# A nanobody against a GrpB family protein

A leucine on a helix of the target, a GrpB family protein from Mammaliicoccus, marks the site where this nanobody sits. A phenylalanine and a lysine lie close by, bordered by acidic residues.

Target sequence: MEVRLSDFDKDWRNMYLEECKIIKSILEDEVISFEHFGSTSIEGMKAKPVIDMMVIVKNIEKIDLFNDEFLSKGYDLAGEWGIKGRRLIRKGGINRTHHIHIYEQSNPER

Starting nanobody: DVQLQESGGGLVQAGGSLRLSCAASGSVDDFTHMGWWRQAPGKEREFVARISKRLNTFLADSVKGRFTISIDSAENTLALQMNRLKPEDTAVYYCFAIDDNVYWGQGTQVTVSS

In silico complex, binder last:
């Protein structure tokens, strides 16, 4: 039986890295760091994994000033979506590929 | 403590042009981003244009091809060149700048008559 997870792991990493570049091009110096987390650490349990990534920024309130550019690049804006001080943005429309969680560095909910 | 002051607003006929300027008390080279928002009476504040420290620009669809945003480091100003103005461009235009904080100007009125 072939090991499909290793091929998907390469694809997930490349998708994560490409998304970091896009978000960096929008936010530039507002970004402190990027982190990849989520479903690829749970072997074989998911049918269609979505890339979970964290973007750490200096000031979360400033991120709202960039909403128009995120929209223009095809992101969906979900606001806090139940976590105070987070901005959740998503990519892929009905075929979701990324959940991007944006947090201020000091946010305890991350 | 940064202060921003807009100038160049006024009354203009449709099809005309205006150039807005935003003077900053701090160096324009120290902001990560600068830009313009506008607010028409009875409407929510609307994004117009933004320019980054790296001089990358982003403009709202409604003004693309008509407006140009620029920074003049020698004059320490942000500018918005507005061409082919339409009555729907009538609004108070606010300059903004971002470093560790967000700063807003007081606004300048632009009125476009038909």

All structures and binding outcomes here are computational predictions, and none has been measured. Numbering runs sequentially along each chain, with no antibody scheme. Every change is made in the nanobody, and each design is compared with the parent, the best design so far.

## The binding loops and the target's acidic rim

Q: Arg54 in CDR2 forms salt bridges with target Glu28 and Asp29, while Val102 in CDR3 packs against target Lys62 and Leu65. What follows from Arg54Phe with Val102Glu?

A: Predicted affinity decreases sharply, and no reliable pose emerges. Phenylalanine cannot form salt bridges, and glutamate brings charge beside a leucine, so either could be responsible.

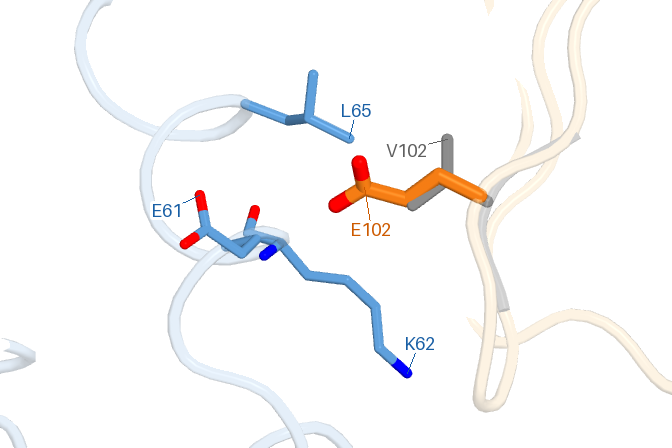
Val102Glu laid onto the parent's pose near Glu61, Lys62 and Leu65, with the old side chain gray, the new one orange and target residues blue. Here and below, any dashes link polar atoms that lie close in one sampled model; the text follows the consensus of the predictions, so the two can differ.

Q: Asn56 in CDR2 hydrogen-bonds to target Glu28. How does Asn56Ser fare alongside Val102Thr, at the contact with target Lys62 and Leu65?

A: The design comes out far behind in the prediction, with its placement uncertain. Serine may be too short for the bond, and threonine keeps valine's shape but adds polarity to a greasy contact.

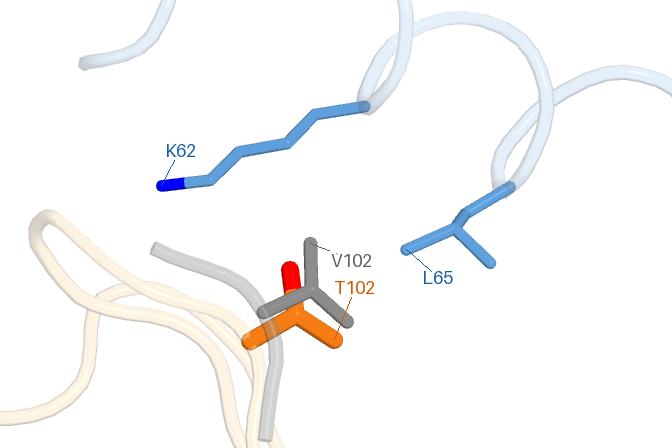
Val102Thr with target Lys62 and Leu65.

Q: Thr32 in CDR1 hydrogen-bonds to target Glu30, and Phe58 in CDR2 lies against target Asp68, Glu69 and Ser72. What do Thr32Ser and Phe58Leu do?

A: They make a design far inferior by the score, with no dependable pose. Serine retains a hydroxyl and leucine stays hydrophobic, so the exact shape at one or both positions may matter.

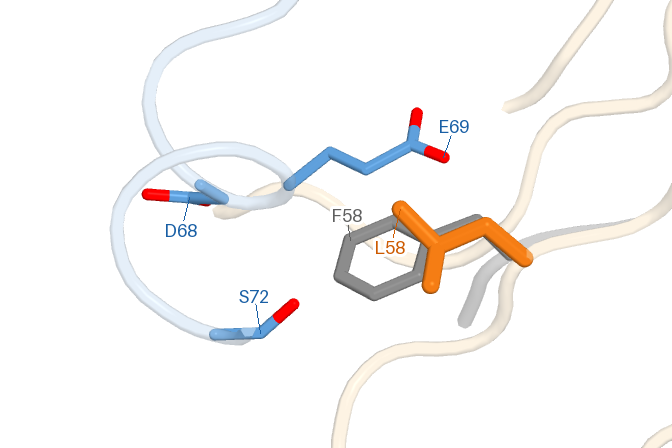
Phe58Leu with target Asp68, Glu69 and Ser72.

Q: Thr32Ala alters the partner of target Glu30, and Val102Phe the residue against target Lys62 and Leu65. Where does the pair land?

A: It lands far behind in the prediction, and the nanobody cannot be placed with confidence. Alanine has no hydroxyl to offer, and the ring may crowd a space that fits valine.

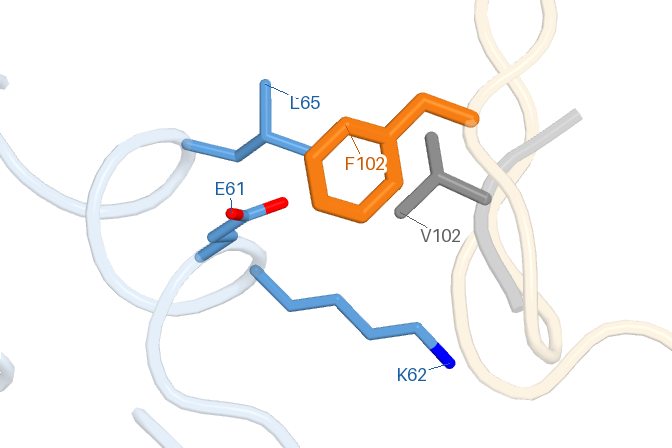
Val102Phe with target Glu61, Lys62 and Leu65.

## Around target Leu65 and Phe66

Q: Arg50 in CDR2 bonds to the backbone of target Leu65, packs against Phe66 and forms a salt bridge with Glu69. Ile98 in CDR3 rests on target Lys62, Leu65 and Phe66. What happens with Arg50Pro and Ile98Pro?

A: There is a large decrease in predicted affinity, and no credible pose. Proline cannot supply arginine's charge or hydrogen bonds, and it may distort the backbone at either position.

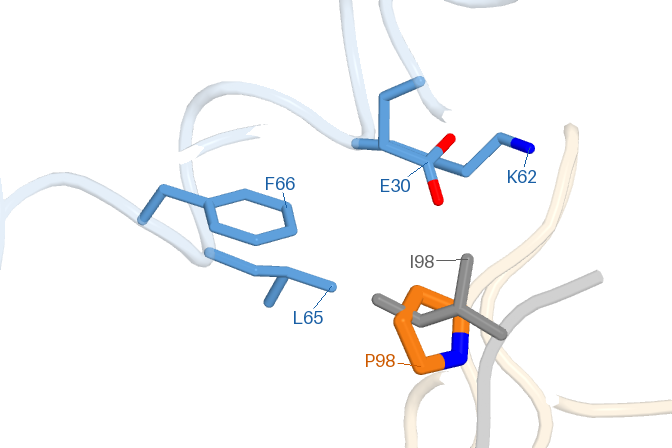
Ile98Pro laid onto the parent's pose near target Glu30, Lys62, Leu65 and Phe66.

Q: His33 in CDR1 packs against target Glu30 and Phe66. What comes of His33Leu together with Asn56Arg, at the hydrogen bond to target Glu28?

A: By the score this design is far inferior, and its pose is unresolved. Leucine gives up a flat ring, while arginine, though opposite in charge to Glu28, may be too long here.

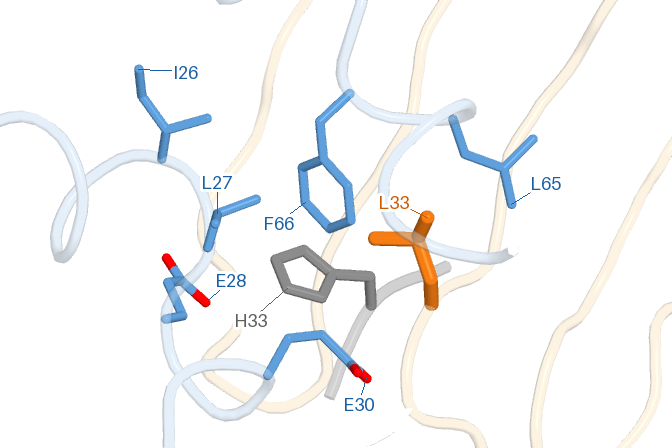
His33Leu with target Ile26, Leu27, Glu28, Glu30, Leu65 and Phe66.

Q: Thr32 and His33 both meet target Glu30, and His33 also touches Phe66. How do Thr32Asn and His33Arg compare?

A: They come out far behind in the prediction, without a trustworthy complex. Arginine might seem suited to an acidic rim, but its charge could end up against Phe66. Asparagine may also miss threonine's bond.

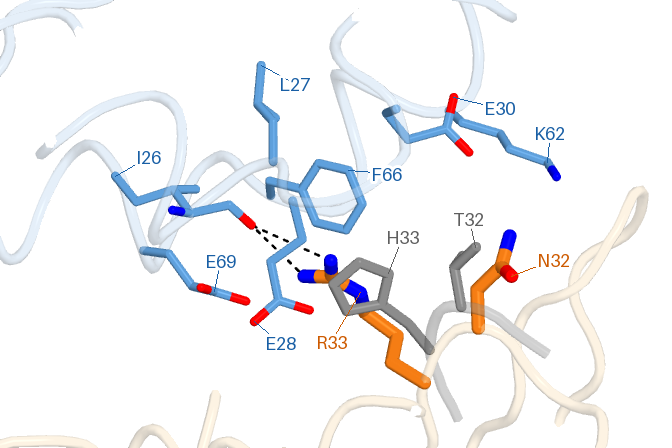
His33Arg and Thr32Asn with target Ile26, Leu27, Glu28, Glu30, Lys62, Phe66 and Glu69.

## Contacts from CDR2 and CDR3

Q: Arg54Val replaces the salt-bridge partner of target Glu28 and Asp29, and Val102Ser changes the contact with target Lys62 and Leu65. What is the result?

A: Predicted affinity decreases steeply, with no clear binding arrangement. Valine offers the acids no polar group, and serine probably covers Leu65 poorly.

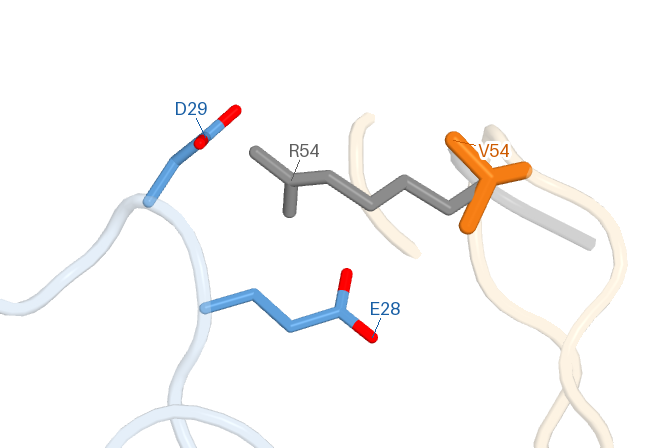
Arg54Val with target Glu28 and Asp29.

Q: Phe58 packs against target Asp68, Glu69 and Ser72, and Asp100 in CDR3 has a backbone hydrogen bond with target Lys62. What about Phe58Tyr with Asp100Glu?

A: The pair is far inferior by the score and yields no convincing pose. Both changes are conservative, and the contacts do not explain the loss, though an added hydroxyl might not fit against the helix.

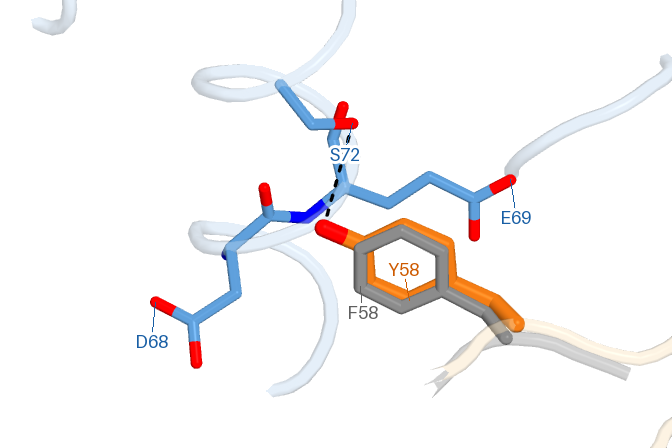
Phe58Tyr with target Asp68, Glu69 and Ser72.

Q: Asp100 and Val102 both meet target Lys62, and Val102 also covers Leu65. How does Asp100Leu with Val102Glu perform?

A: It finishes far behind in the prediction, its pose in doubt. Every design altering Val102 has fared this way, which suggests that valine fits closely, although none changes it alone.

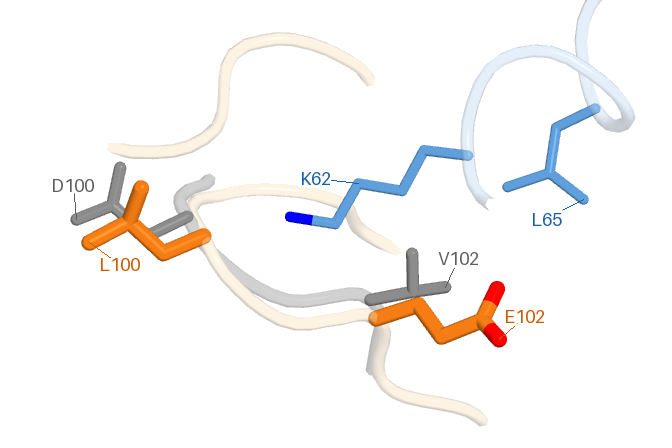
Asp100Leu and Val102Glu with target Lys62 and Leu65.

## Between the acidic loop and the helix

Q: His33 sits against target Glu30 and Phe66, while Asn101 in CDR3 only grazes target Lys62. What do His33Phe and Asn101Lys bring?

A: Predicted affinity increases, and this design becomes the parent. Phe33 packs against target Leu27, Glu28 and Phe66, whereas Lys101 still only grazes Lys62. A flat, nonpolar ring plausibly suits this pocket better than histidine, leucine or arginine, although the two changes are not tested apart.

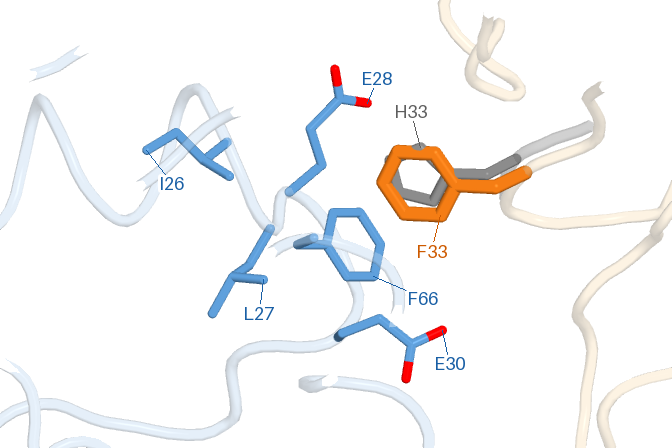
His33Phe with target Ile26, Leu27, Glu28, Glu30 and Phe66.

Q: In this parent, Arg54 just brushes target Glu28, and Phe58 still lies on target Asp68, Glu69 and Ser72. What follows from Arg54Tyr with Phe58Gly?

A: The design is far inferior by the score, with no settled pose. Arg54 has little contact to lose, whereas glycine removes a whole ring from the interface, making Phe58Gly the likelier cause.

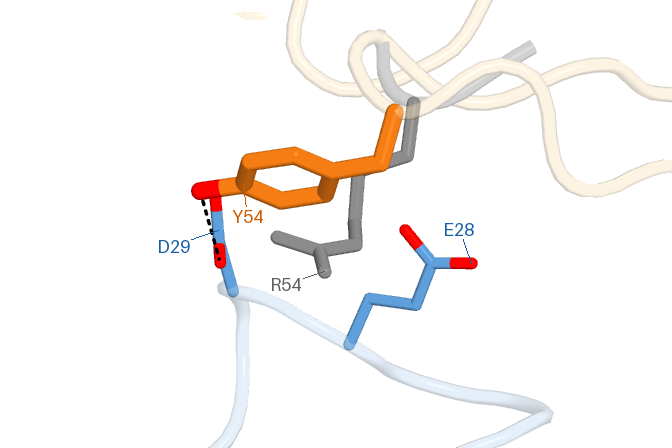
Arg54Tyr with target Glu28 and Asp29.

Q: Phe33 contacts target Leu27, Glu28 and Phe66, and Asp99 in CDR3 bonds through its backbone to target Lys62. How do Phe33Arg and Asp99Asn fare?

A: Predicted affinity decreases greatly, and the pose becomes unreliable. Arginine again probably sits badly beside the nonpolar residues, though losing aspartate's charge near Lys62 could contribute.

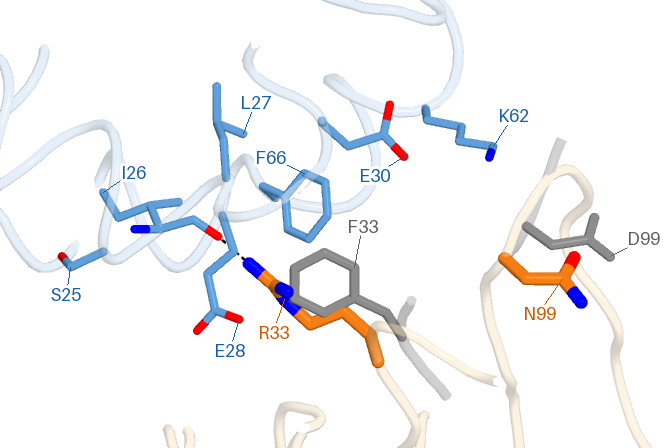
Phe33Arg and Asp99Asn with target Ser25, Ile26, Leu27, Glu28, Glu30, Lys62 and Phe66.

Q: Arg54 makes only slight contact with target Glu28, and Ile98 packs against target Lys62, Leu65 and Phe66. What happens with Arg54Tyr and Ile98Met?

A: This design comes out ahead in the prediction and is the new parent, retaining Phe33 and Lys101. Tyr54 hydrogen-bonds to target Asp29 and packs against it. Met98 keeps isoleucine's partners, perhaps fitting them more flexibly. The credit cannot be divided, but the result supports blaming glycine for the earlier loss with Arg54Tyr.

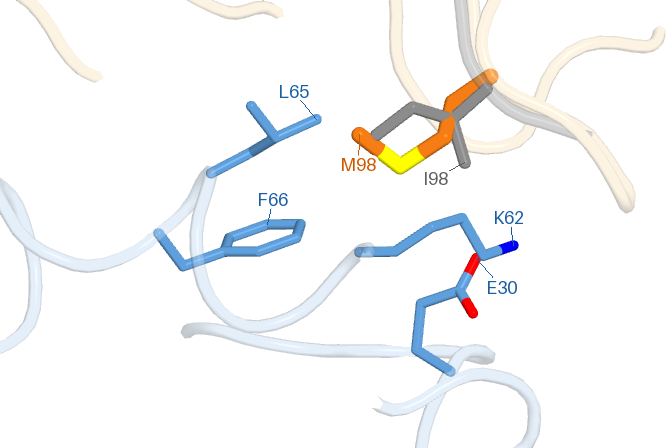
Ile98Met with target Glu30, Lys62, Leu65 and Phe66.

## The CDR3 tip and the surrounding contacts

Q: Asp99 has a backbone bond to target Lys62, while Asp100 now only skims target Asn59 and Lys62. What is the effect of Asp99Leu with Asp100Glu?

A: The design is superior by the score, and both changes carry forward. Leu99 keeps the backbone bond, and Glu100 gains a backbone hydrogen bond with target Asn59. Nanobody Thr32 and Phe33 gain packing against target Glu30, as does nanobody Phe96 against target Leu65, so the loops may be seated more snugly. Glu100 being tolerated here also casts suspicion on its earlier companion, Phe58Tyr.

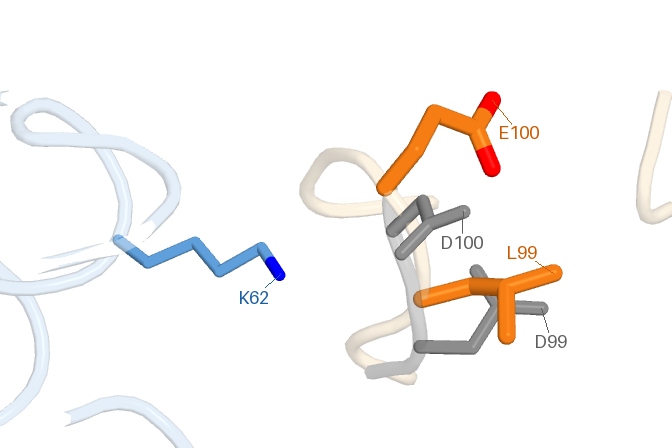
Asp99Leu and Asp100Glu with target Lys62.

Q: Tyr54 bonds to and packs against target Asp29, and Leu99 holds the backbone bond to target Lys62. What do Tyr54Arg and Leu99Asn do?

A: Predicted affinity decreases. Arg54 packs against target Glu28 and forms salt bridges with Glu28 and Asp29, but approaches the like charge of target Lys24. Asn99 keeps the backbone bond, yet Thr32's packing on target Glu30, Phe96's on Leu65 and Glu100's bond to Asn59 all disappear. The salt bridges apparently cannot offset these costs.

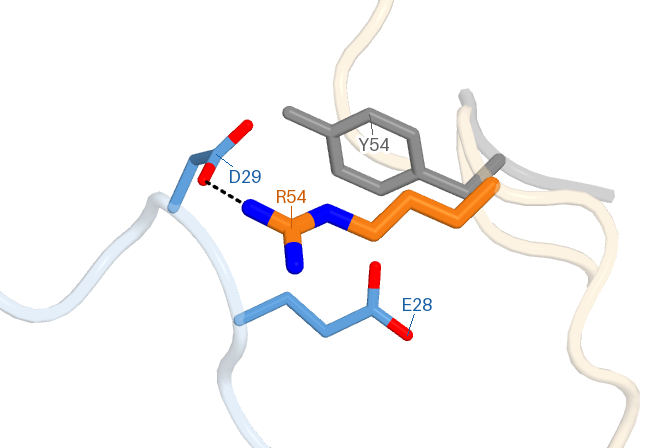
Tyr54Arg with target Glu28 and Asp29.

Q: Met98 lies against target Lys62, Leu65 and Phe66. How does Met98Trp fare with Tyr54Arg, at the contact with target Asp29?

A: It falls far behind in the prediction, and no pose can be trusted. Arg54 is compatible with a defined pose in other designs, so tryptophan's bulk at the center is the likelier problem.

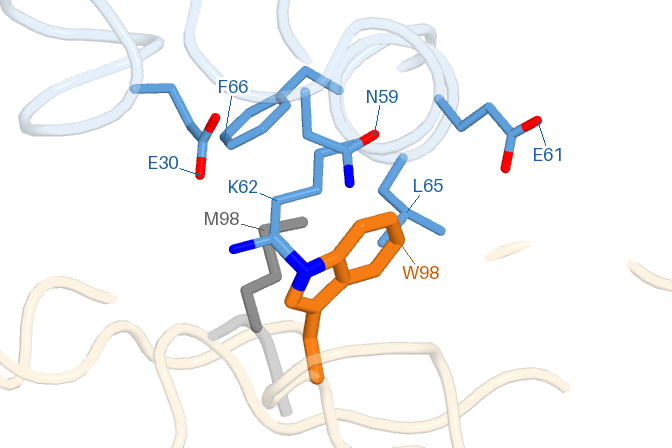
Met98Trp with target Glu30, Asn59, Glu61, Lys62, Leu65 and Phe66.

Q: Thr32 both bonds to and packs against target Glu30, and Phe58 covers target Asp68, Glu69 and Ser72. What comes of Thr32Lys with Phe58Leu?

A: The score rates it far inferior, with the nanobody's position uncertain. Lysine could pair with Glu30, but it is long and the target's own lysines are near. Leucine again removes the ring, so either change may be at fault.

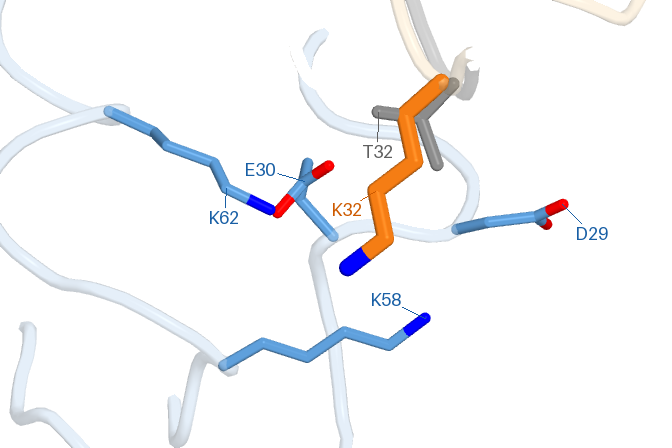
Thr32Lys laid onto the parent's pose near target Asp29, Glu30, Lys58 and Lys62.

Q: Asn56 hydrogen-bonds to target Glu28, and Leu99's backbone to target Lys62. Where do Asn56Ser and Leu99Asn leave the design?

A: It comes out behind in the prediction. Ser56 hardly reaches Glu28, while Asn99 keeps its backbone bond. The same Thr32, Phe96 and Glu100 contacts vanish as in the other Leu99Asn design, suggesting that leucine helps position the loops.

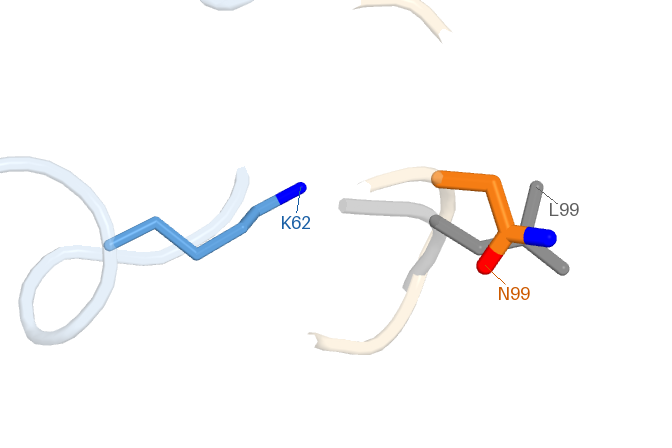
Leu99Asn with target Lys62.

## What this target wants from a binder

The best design carries His33Phe, Arg54Tyr, Ile98Met, Asp99Leu, Asp100Glu and Asn101Lys. It is far superior to the start by the score, and its interface is predicted with confidence.

Final nanobody: DVQLQESGGGLVQAGGSLRLSCAASGSVDDFTFMGWWRQAPGKEREFVARISKYLNTFLADSVKGRFTISIDSAENTLALQMNRLKPEDTAVYYCFAMLEKVYWGQGTQVTVSS

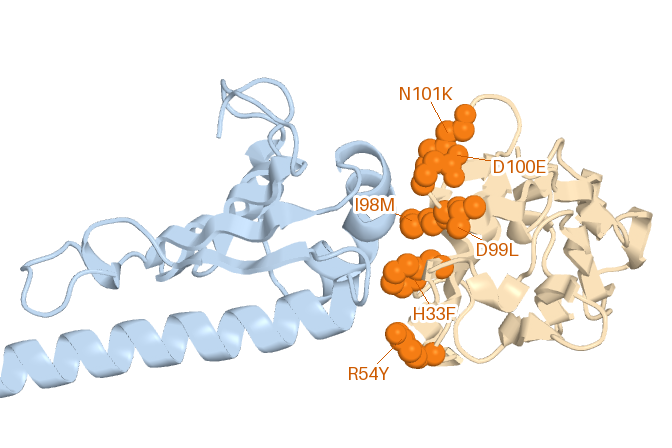
The whole final complex, with the target pale blue, the nanobody pale orange and side chains that differ from the start as orange spheres.

The predictions favor a close-fitting nonpolar cover for target Leu65 and Phe66. Nanobody Trp37, Phe96, Met98, Val102 and Trp104 gather around Leu65, while Phe33 reaches Phe66 and Leu27. Arg50 adds a salt bridge to target Glu69, and the rings of nanobody Phe47 and Phe58 rest near target Asp68.

Along the target's acidic loop, the predictions favor neutral hydrogen-bond donors: nanobody Thr32 for Glu30, Ser52 and Asn56 for Glu28, and Tyr54 for Asp29. At the CDR3 tip they favor Leu99 and Glu100, with backbone bonds to target Lys62 and Asn59.

They argue against adding positive charge simply because the rim is acidic, against proline at nanobody positions 50 and 98, against tryptophan at 98, and against replacing Thr32, Phe58 or Val102. Because the changes all come in pairs, each preference for a single position remains an inference.